Sequential edits to a 73-residue minibinder against a leucine-rich repeat protein from Flavobacteriaceae

The target was a leucine-rich repeat domain-containing protein from Flavobacteriaceae, possibly one domain of a longer chain. Every structure and every effect on binding described here was computed by a prediction model; none was measured in a laboratory.

Target sequence: MSFSQTNERWKTENLKDLKVFTELEIALEHPSEVEILDLGGQNLKEIPKKISEFKNLRVLLLGWRPKKDLDSSTHKMAKNIGGGYLHLDRKKGTVLEYNYIENLTPELLTLQKLEYLELDYNLIKSLPKELANLKNLKQVSLYGNWTIFKNHKIVEDLELIMPNCEFLTANNYIKKRKKKD

Starting binder sequence: MDLDEFFELIMFARIEKENLLIILFRHKETGQAFIGARSADEGSDDDLDVDDFVIIASPKTVEEGEKAIKELI

Here is the predicted structure of the unmutated complex.
């Protein structure tokens, strides 16, 4: 539920019809045209240095991606479990590919138009307070980051100085979730 | 121990100070491991439903998952 809602929250009326770039090399051919970049599930160990070339970037997805060889029925089923959580297909297990990013880099912090940042299922160990300088940032998703889960103060400190930005974490979700009958 | 037809429970831990129930489970056919978290108040310990847990990690091996959970305890 909340993961599905998170993944669709960036698909607002003014974003839902924009082109989603999924390959860094193609996006770099015309970086000023790139408003939505999805590099999820590309086995990244770090955020690409050239991310700073995308001066108009509004949505950056660095989390996960469906595995290439999924058939369409498996893919639909994987997206539907848990409302957007890291998806568990009961027959196939996880159907996703991941990144392995540990830190946000200065190049990310230059993205002044950034509104939505997804870092789900990475290895994020810290978040710089300079993230608060991204004045347009409305949501940072951090599901599936073990260090964040066990030391949630990392996020809570930022929440205090970024009251207009929603941080999506398992910790916050568990506190707010209503039990269903 | 089976959670359902597809998933096997490996390890179960309560973190009472945090009001959390943590499970390590494995997909039976693929061997993929997952760590899930739930509020301890949210349901019965005798009838665990994978869909009630937020997945908080996918360790590469069951052994890595066990180590991670033991560090929480």

In the starting model, the binder laid its strands and one helix across the target. Binder residues D4, D49 and D51 formed salt bridges with target R90, and F6 and F7 lay beside the same arginine, F7 also reaching L88. H27 and Q32 hydrogen-bonded to the target backbone at R90, G93 and T94. A greasy patch of binder residues (L20, I22, I35, V54, I56, A68 and L72) covered target W146, F149, A170, Y173 and I174. At the far edge, E42 formed a salt bridge with R177 near the lysine-rich end of the target. Each step below was compared with the parent sequence, meaning the best design up to that point.

The first step combined F6W+I35F+A68V. In the parent sequence, loop residue F6 lay against target R90 and K91, while I35 on a strand and A68 on the helix both met W146. Binding of the target by this binder after F6W+I35F+A68V was predicted to have deteriorated. All three new side chains kept the contacts of the old ones, but H27 lost its contact with K92 and I55 its contact with Y121. Added bulk may have disturbed these neighbors, though the three edits cannot be separated. The parent sequence was unchanged.

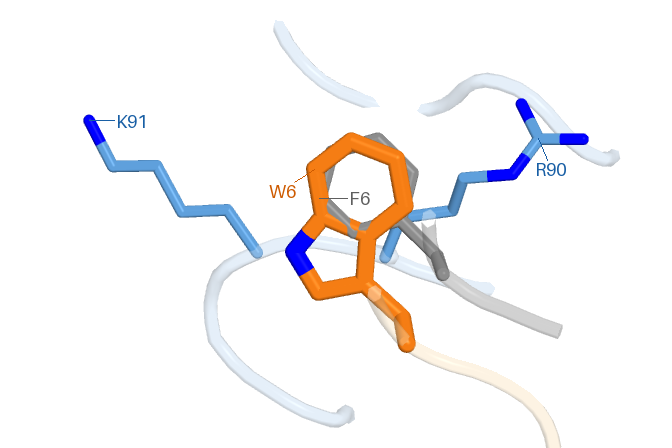
Close-up of F6W on the binder (old side chain gray, new one orange), with target residues R90 and K91 in blue. Each close-up shows one of several predicted models, with close polar atoms joined by dashes; a bond that most other predictions lack is treated as absent in the text.

The next step was Q32E, on a binder strand, where Q32 hydrogen-bonded to the backbone of target T94. For Q32E, predicted binding to the target was higher. E32 kept that hydrogen bond and also rested against T94. I55 gained a backbone hydrogen bond to Y121 but lost its side-chain packing there, and H27 lost K92. A negative charge may suit this lysine-containing part of the target, although no salt bridge appeared. Q32E was carried into the parent sequence.

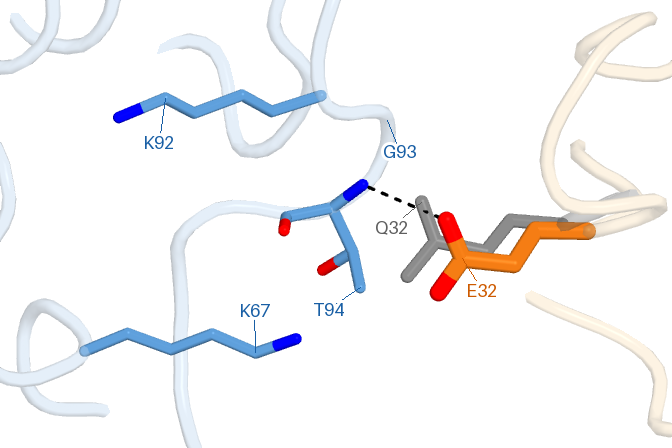
Close-up of Q32E on the binder, with target residues K67, K92, G93 and T94.

I56L+A68M followed. Strand residue I56 sat against target W146 and F149, and helix residue A68 touched W146. On the matter of I56L+A68M, predicted binding improved. Both new side chains met the same target residues as before; L72 gained contact with F149, while A37 lost it. The longer methionine may have covered the tryptophan more fully, but the pair was not tested separately. Both edits entered the parent sequence.

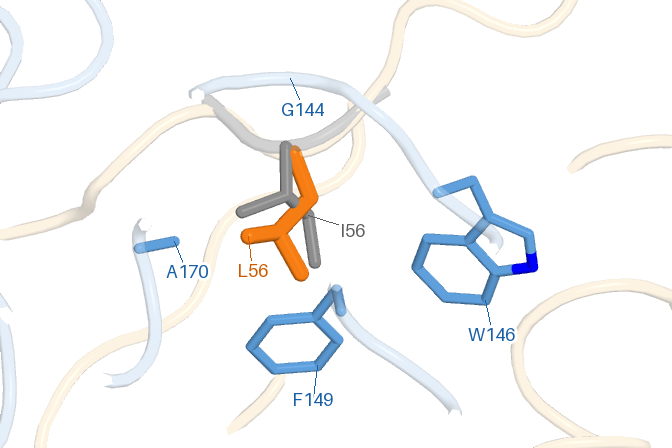
Close-up of I56L on the binder, with target residues G144, W146, F149 and A170.

Here D4G+E32R+A37T was examined. D4 held a salt bridge with target R90, E32 hydrogen-bonded to T94, and A37 only grazed F149 and I174. Binding to the target was predicted to be greatly diminished by it. G4 had no steady contact, R32 moved to Y98 and gave up T94, and T37 brushed I174 alone. The salt bridge from D49 to R90 also disappeared. Losing acidic side chains beside a basic surface, and adding a basic one, plausibly hurt, though no single edit can be blamed. The parent sequence stayed as it was.

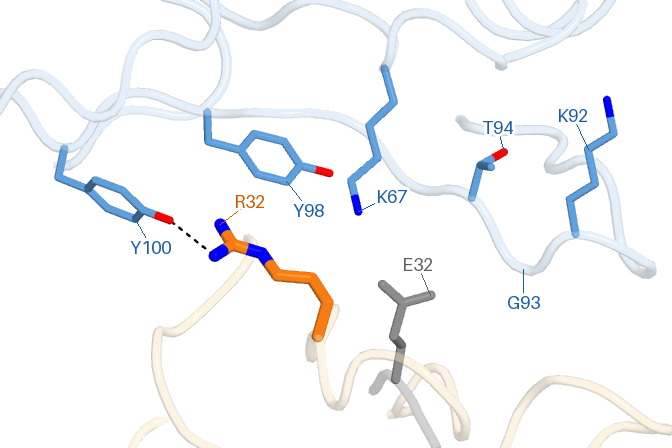
Close-up of E32R on the binder, with target residues K67, K92, G93, T94, Y98 and Y100.

F6S was a lone edit at the loop position where F6 covered target R90 and K91. F6S on the binder: predicted binding flat vs. the parent sequence. S6 gave up K91 but hydrogen-bonded to the backbone of R90, and L72 lost F149. The new polar contact may have offset the lost aromatic surface. The edit was not carried forward.

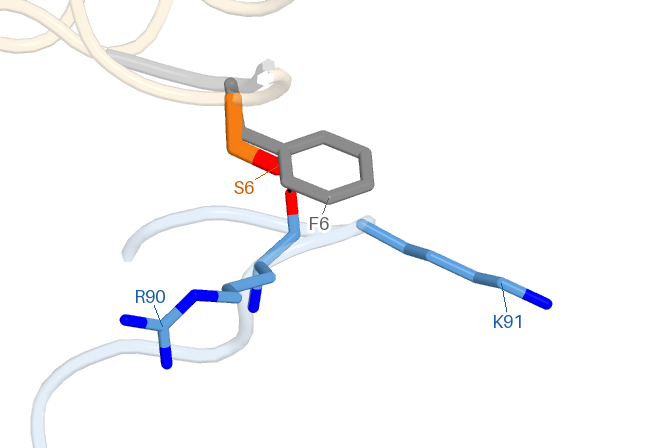
Close-up of F6S on the binder, with target residues R90 and K91.

The same phenylalanine, with the same two target neighbors, was then changed by F6H. As a result of F6H, predicted affinity toward the target was neither gained nor lost. H6 still lay against R90 and K91 and added a hydrogen bond to the backbone of R90. An aromatic ring that can also hydrogen-bond seems to have been a fair exchange for phenylalanine, and no more. The parent sequence kept F6.

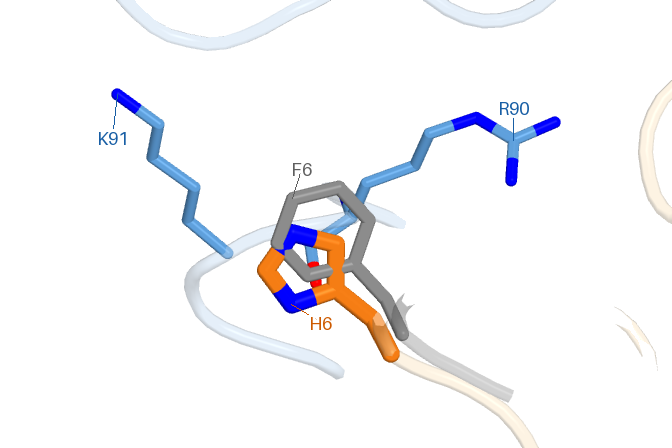
Close-up of F6H on the binder, with target residues R90 and K91.

The next step joined E42L+L56V+S58I. Loop residue E42 formed a salt bridge with target R177, L56 met W146 and F149, and loop residue S58 had no steady contact. Binding of the target by this binder after E42L+L56V+S58I was predicted to have improved. L42 spread over R177, K178, K179 and K180; V56 kept both aromatic neighbors; and I58 reached Y98 and Y121. D52 took up salt bridges with R177 and K180, so the acidic pairing at R177 was replaced. The extra nonpolar surface at 42 and 58 may have helped, but the three edits were not separated. All three joined the parent sequence.

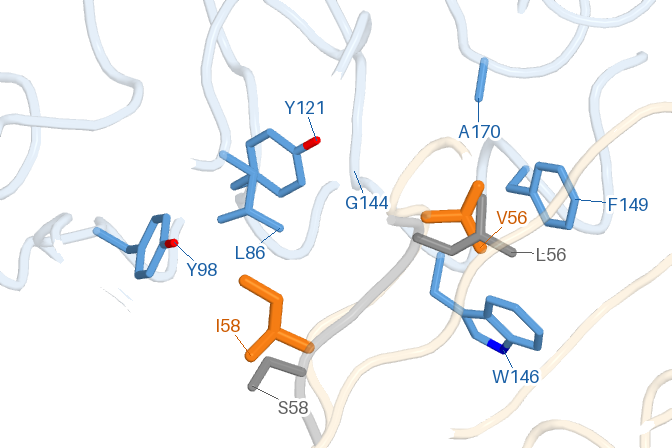
Close-up of L56V and S58I on the binder, with target residues L86, Y98, Y121, G144, W146, F149 and A170.

F6Y+E32Q+I55T came next. F6 lay on target R90 and K91, E32 hydrogen-bonded to and rested on T94, and I55 met Y121 through both its side chain and a backbone hydrogen bond. For F6Y+E32Q+I55T, predicted binding to the target was steady. Y6 kept both its neighbors, Q32 only skimmed T94, and T55 stayed against Y121 without the backbone bond. L20 gained F149. The contacts do not show why the losses cost nothing overall. The parent sequence did not change.

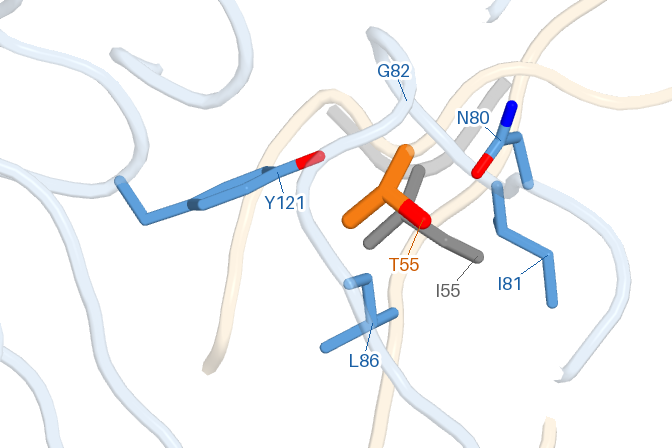
Close-up of I55T on the binder, with target residues N80, I81, G82, L86 and Y121.

V56Q was tested alone, at the strand position where V56 sat against target W146 and F149. On the matter of V56Q, predicted binding suffered. Q56 still touched both aromatic residues, but D52 lost its salt bridge with R177 and I58 its contact with Y121, while E32 gained a hydrogen bond to T94. A polar amide is probably a poor match for this largely nonpolar spot. V56 was retained.

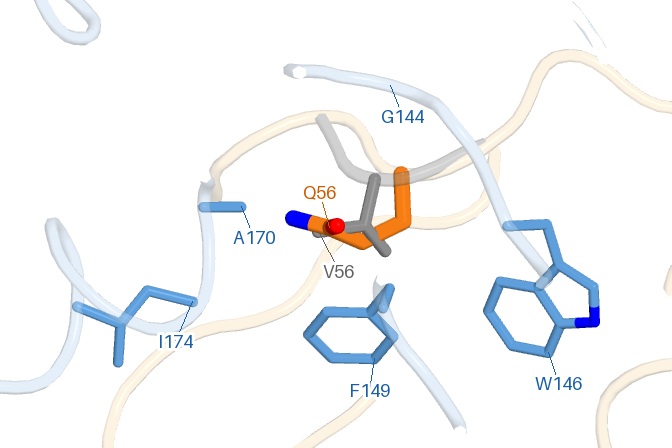
Close-up of V56Q on the binder, with target residues G144, W146, F149, A170 and I174.

Here I35F+D51Y was examined. I35 lay against target W146, and loop residue D51 held a salt bridge with R90. Binding to the target was predicted to be diminished by it. F35 kept W146, while Y51 lay against L86 and R90 and hydrogen-bonded to the backbone of L88. E71 gained a salt bridge with K150, but L42 lost K179. Even with its new contacts, tyrosine may not have repaid the lost charge pairing, though I35F could have contributed. Neither edit was kept.

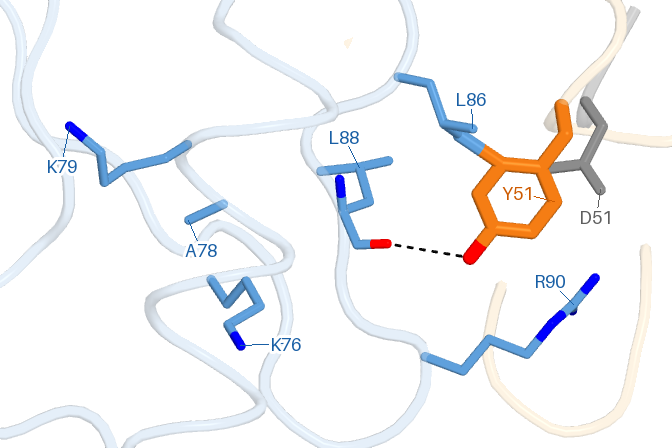
Close-up of D51Y on the binder, with target residues K76, A78, K79, L86, L88 and R90.

E32Q was then made alone, at the residue that hydrogen-bonded to the backbone of target T94 and rested on it. E32Q on the binder: predicted binding flat vs. the parent sequence. Q32 merely skimmed T94, and the hydrogen bond was gone. In this context neither the negative charge nor that bond seems to have been decisive. The parent sequence kept E32.

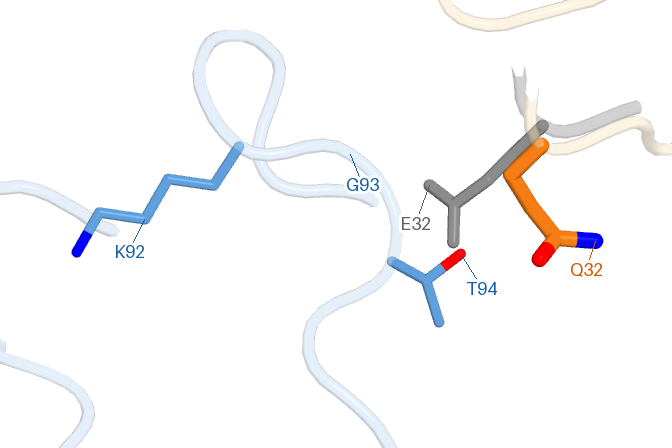
Close-up of E32Q on the binder, with target residues K92, G93 and T94.

T30W+E32L+S39E followed. Loop residue T30 grazed target K92, E32 was bound to T94, and strand residue S39 lay against K178. As a result of T30W+E32L+S39E, predicted affinity toward the target was lost. W30 covered L88, D89, R90 and G93 and hydrogen-bonded to the backbone of D89, L32 still met T94, and E39 added a salt bridge with K178. The binder shifted, however, and D4 lost its salt bridge with R90 and H27 its hydrogen bond there. The bulky tryptophan may have forced the shift, but this remains unproven. The parent sequence stood.

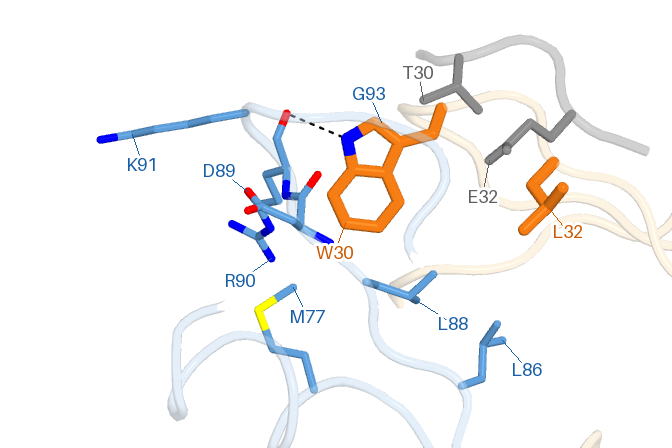
Close-up of T30W and E32L on the binder, with target residues M77, L86, L88, D89, R90, K91 and G93.

The next step was F7M+L20R+D47N. F7 on a strand lay on target L88 and R90, L20 on a neighboring strand met I174, and loop residue D47 had no steady contact. Binding of the target by this binder after F7M+L20R+D47N was predicted to have deteriorated. M7 made no steady contact, R20 exchanged I174 for F149, and N47 remained idle. Loss of the aromatic surface at position 7 is a likely factor, but L20R may share the blame. None of the edits was carried forward.

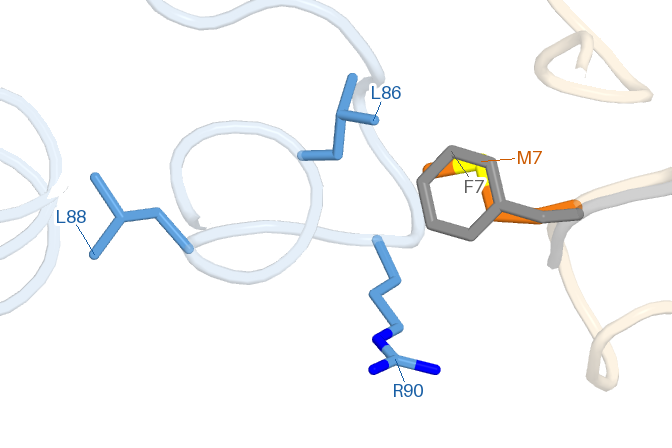
Close-up of F7M on the binder, with target residues L86, L88 and R90.

F6N+E32Q+R38F changed F6, which covered target R90 and K91; E32, which was bound to T94; and strand residue R38, which only brushed I174. For F6N+E32Q+R38F, predicted binding to the target was far lower. N6 grazed R90, Q32 grazed Y98, and F38 had no steady contact. The binder shifted, and L42 lost R177, K179 and K180. E32Q alone had been neutral, so the other edits or the combination more likely drove the loss. The parent sequence was unchanged.

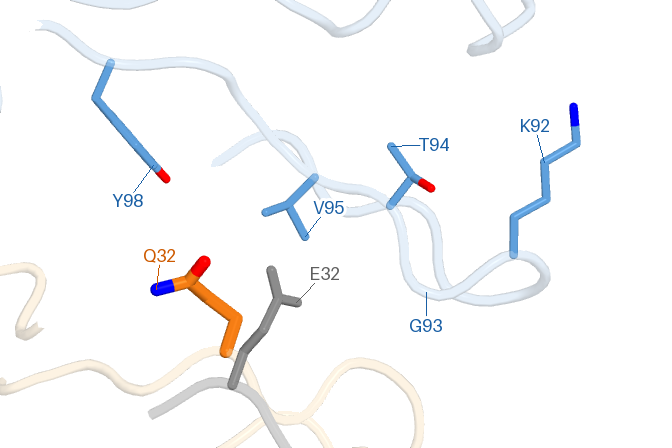
Close-up of E32Q on the binder, with target residues K92, G93, T94, V95 and Y98.

D4Q+E32Q+F53Q changed D4, which held a salt bridge with target R90; E32, at T94; and loop residue F53, which had no steady contact. On the matter of D4Q+E32Q+F53Q, predicted binding suffered. Q4 made no steady contact, Q32 skimmed T94, and Q53 grazed Y85. D51 also lost its salt bridge with R90, and L42 lost K179 and K180. Weaker charge pairing at R90 is a plausible cause, though F53Q cannot be excluded. The edits were dropped.

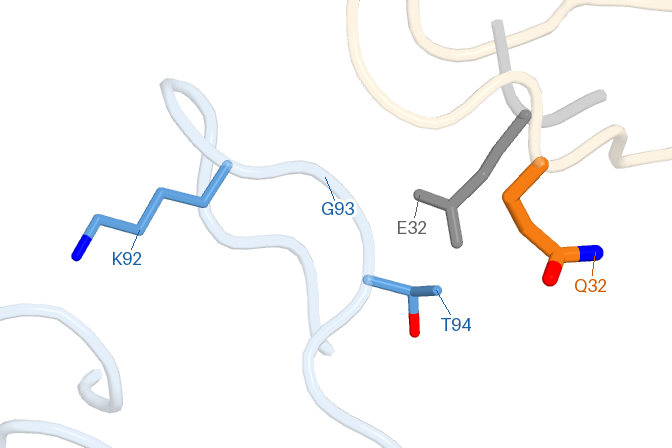
Close-up of E32Q on the binder, with target residues K92, G93 and T94.

The best design was therefore the parent sequence established by E42L+L56V+S58I. It differed from the start by Q32E, E42L, I56V, S58I and A68M, and its predicted binding was far better.

Final binder sequence: MDLDEFFELIMFARIEKENLLIILFRHKETGEAFIGARSADLGSDDDLDVDDFVIVAIPKTVEEGEKMIKELI

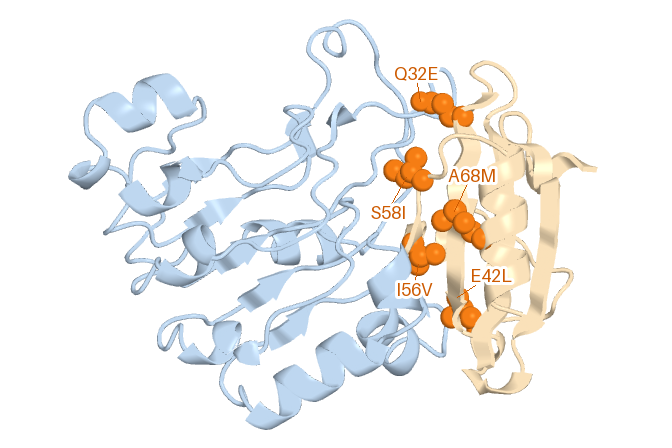
The whole final complex, with the target pale blue, the binder pale orange, and side chains that differ from the start shown as orange spheres.

Taken together, the predictions favored a binder that met this target with acids at its basic edge and nonpolar side chains over its aromatic patch. Acids at D4 and D51 paired with R90, and every step that replaced either one was predicted to bind worse, although always alongside other edits. D52 paired with R177 and K180. At position 56, facing W146 and F149, aliphatic side chains were favored, and glutamine, tested alone, was not. Methionine at 68, leucine at 42 and isoleucine at 58 arrived in improved combinations, so their individual shares are unknown. F7 appeared worth keeping against L88 and R90, with the same doubt. Position 6 was forgiving: serine and histidine each matched phenylalanine. Position 32 was less settled, since glutamate helped early but glutamine later did equally well; arginine and leucine appeared there only in weakened combinations. The predictions advised against polar groups facing W146 and F149, against giving up acids near R90, and against bulky replacements that might shift the binder, such as those tried at positions 30 and 35.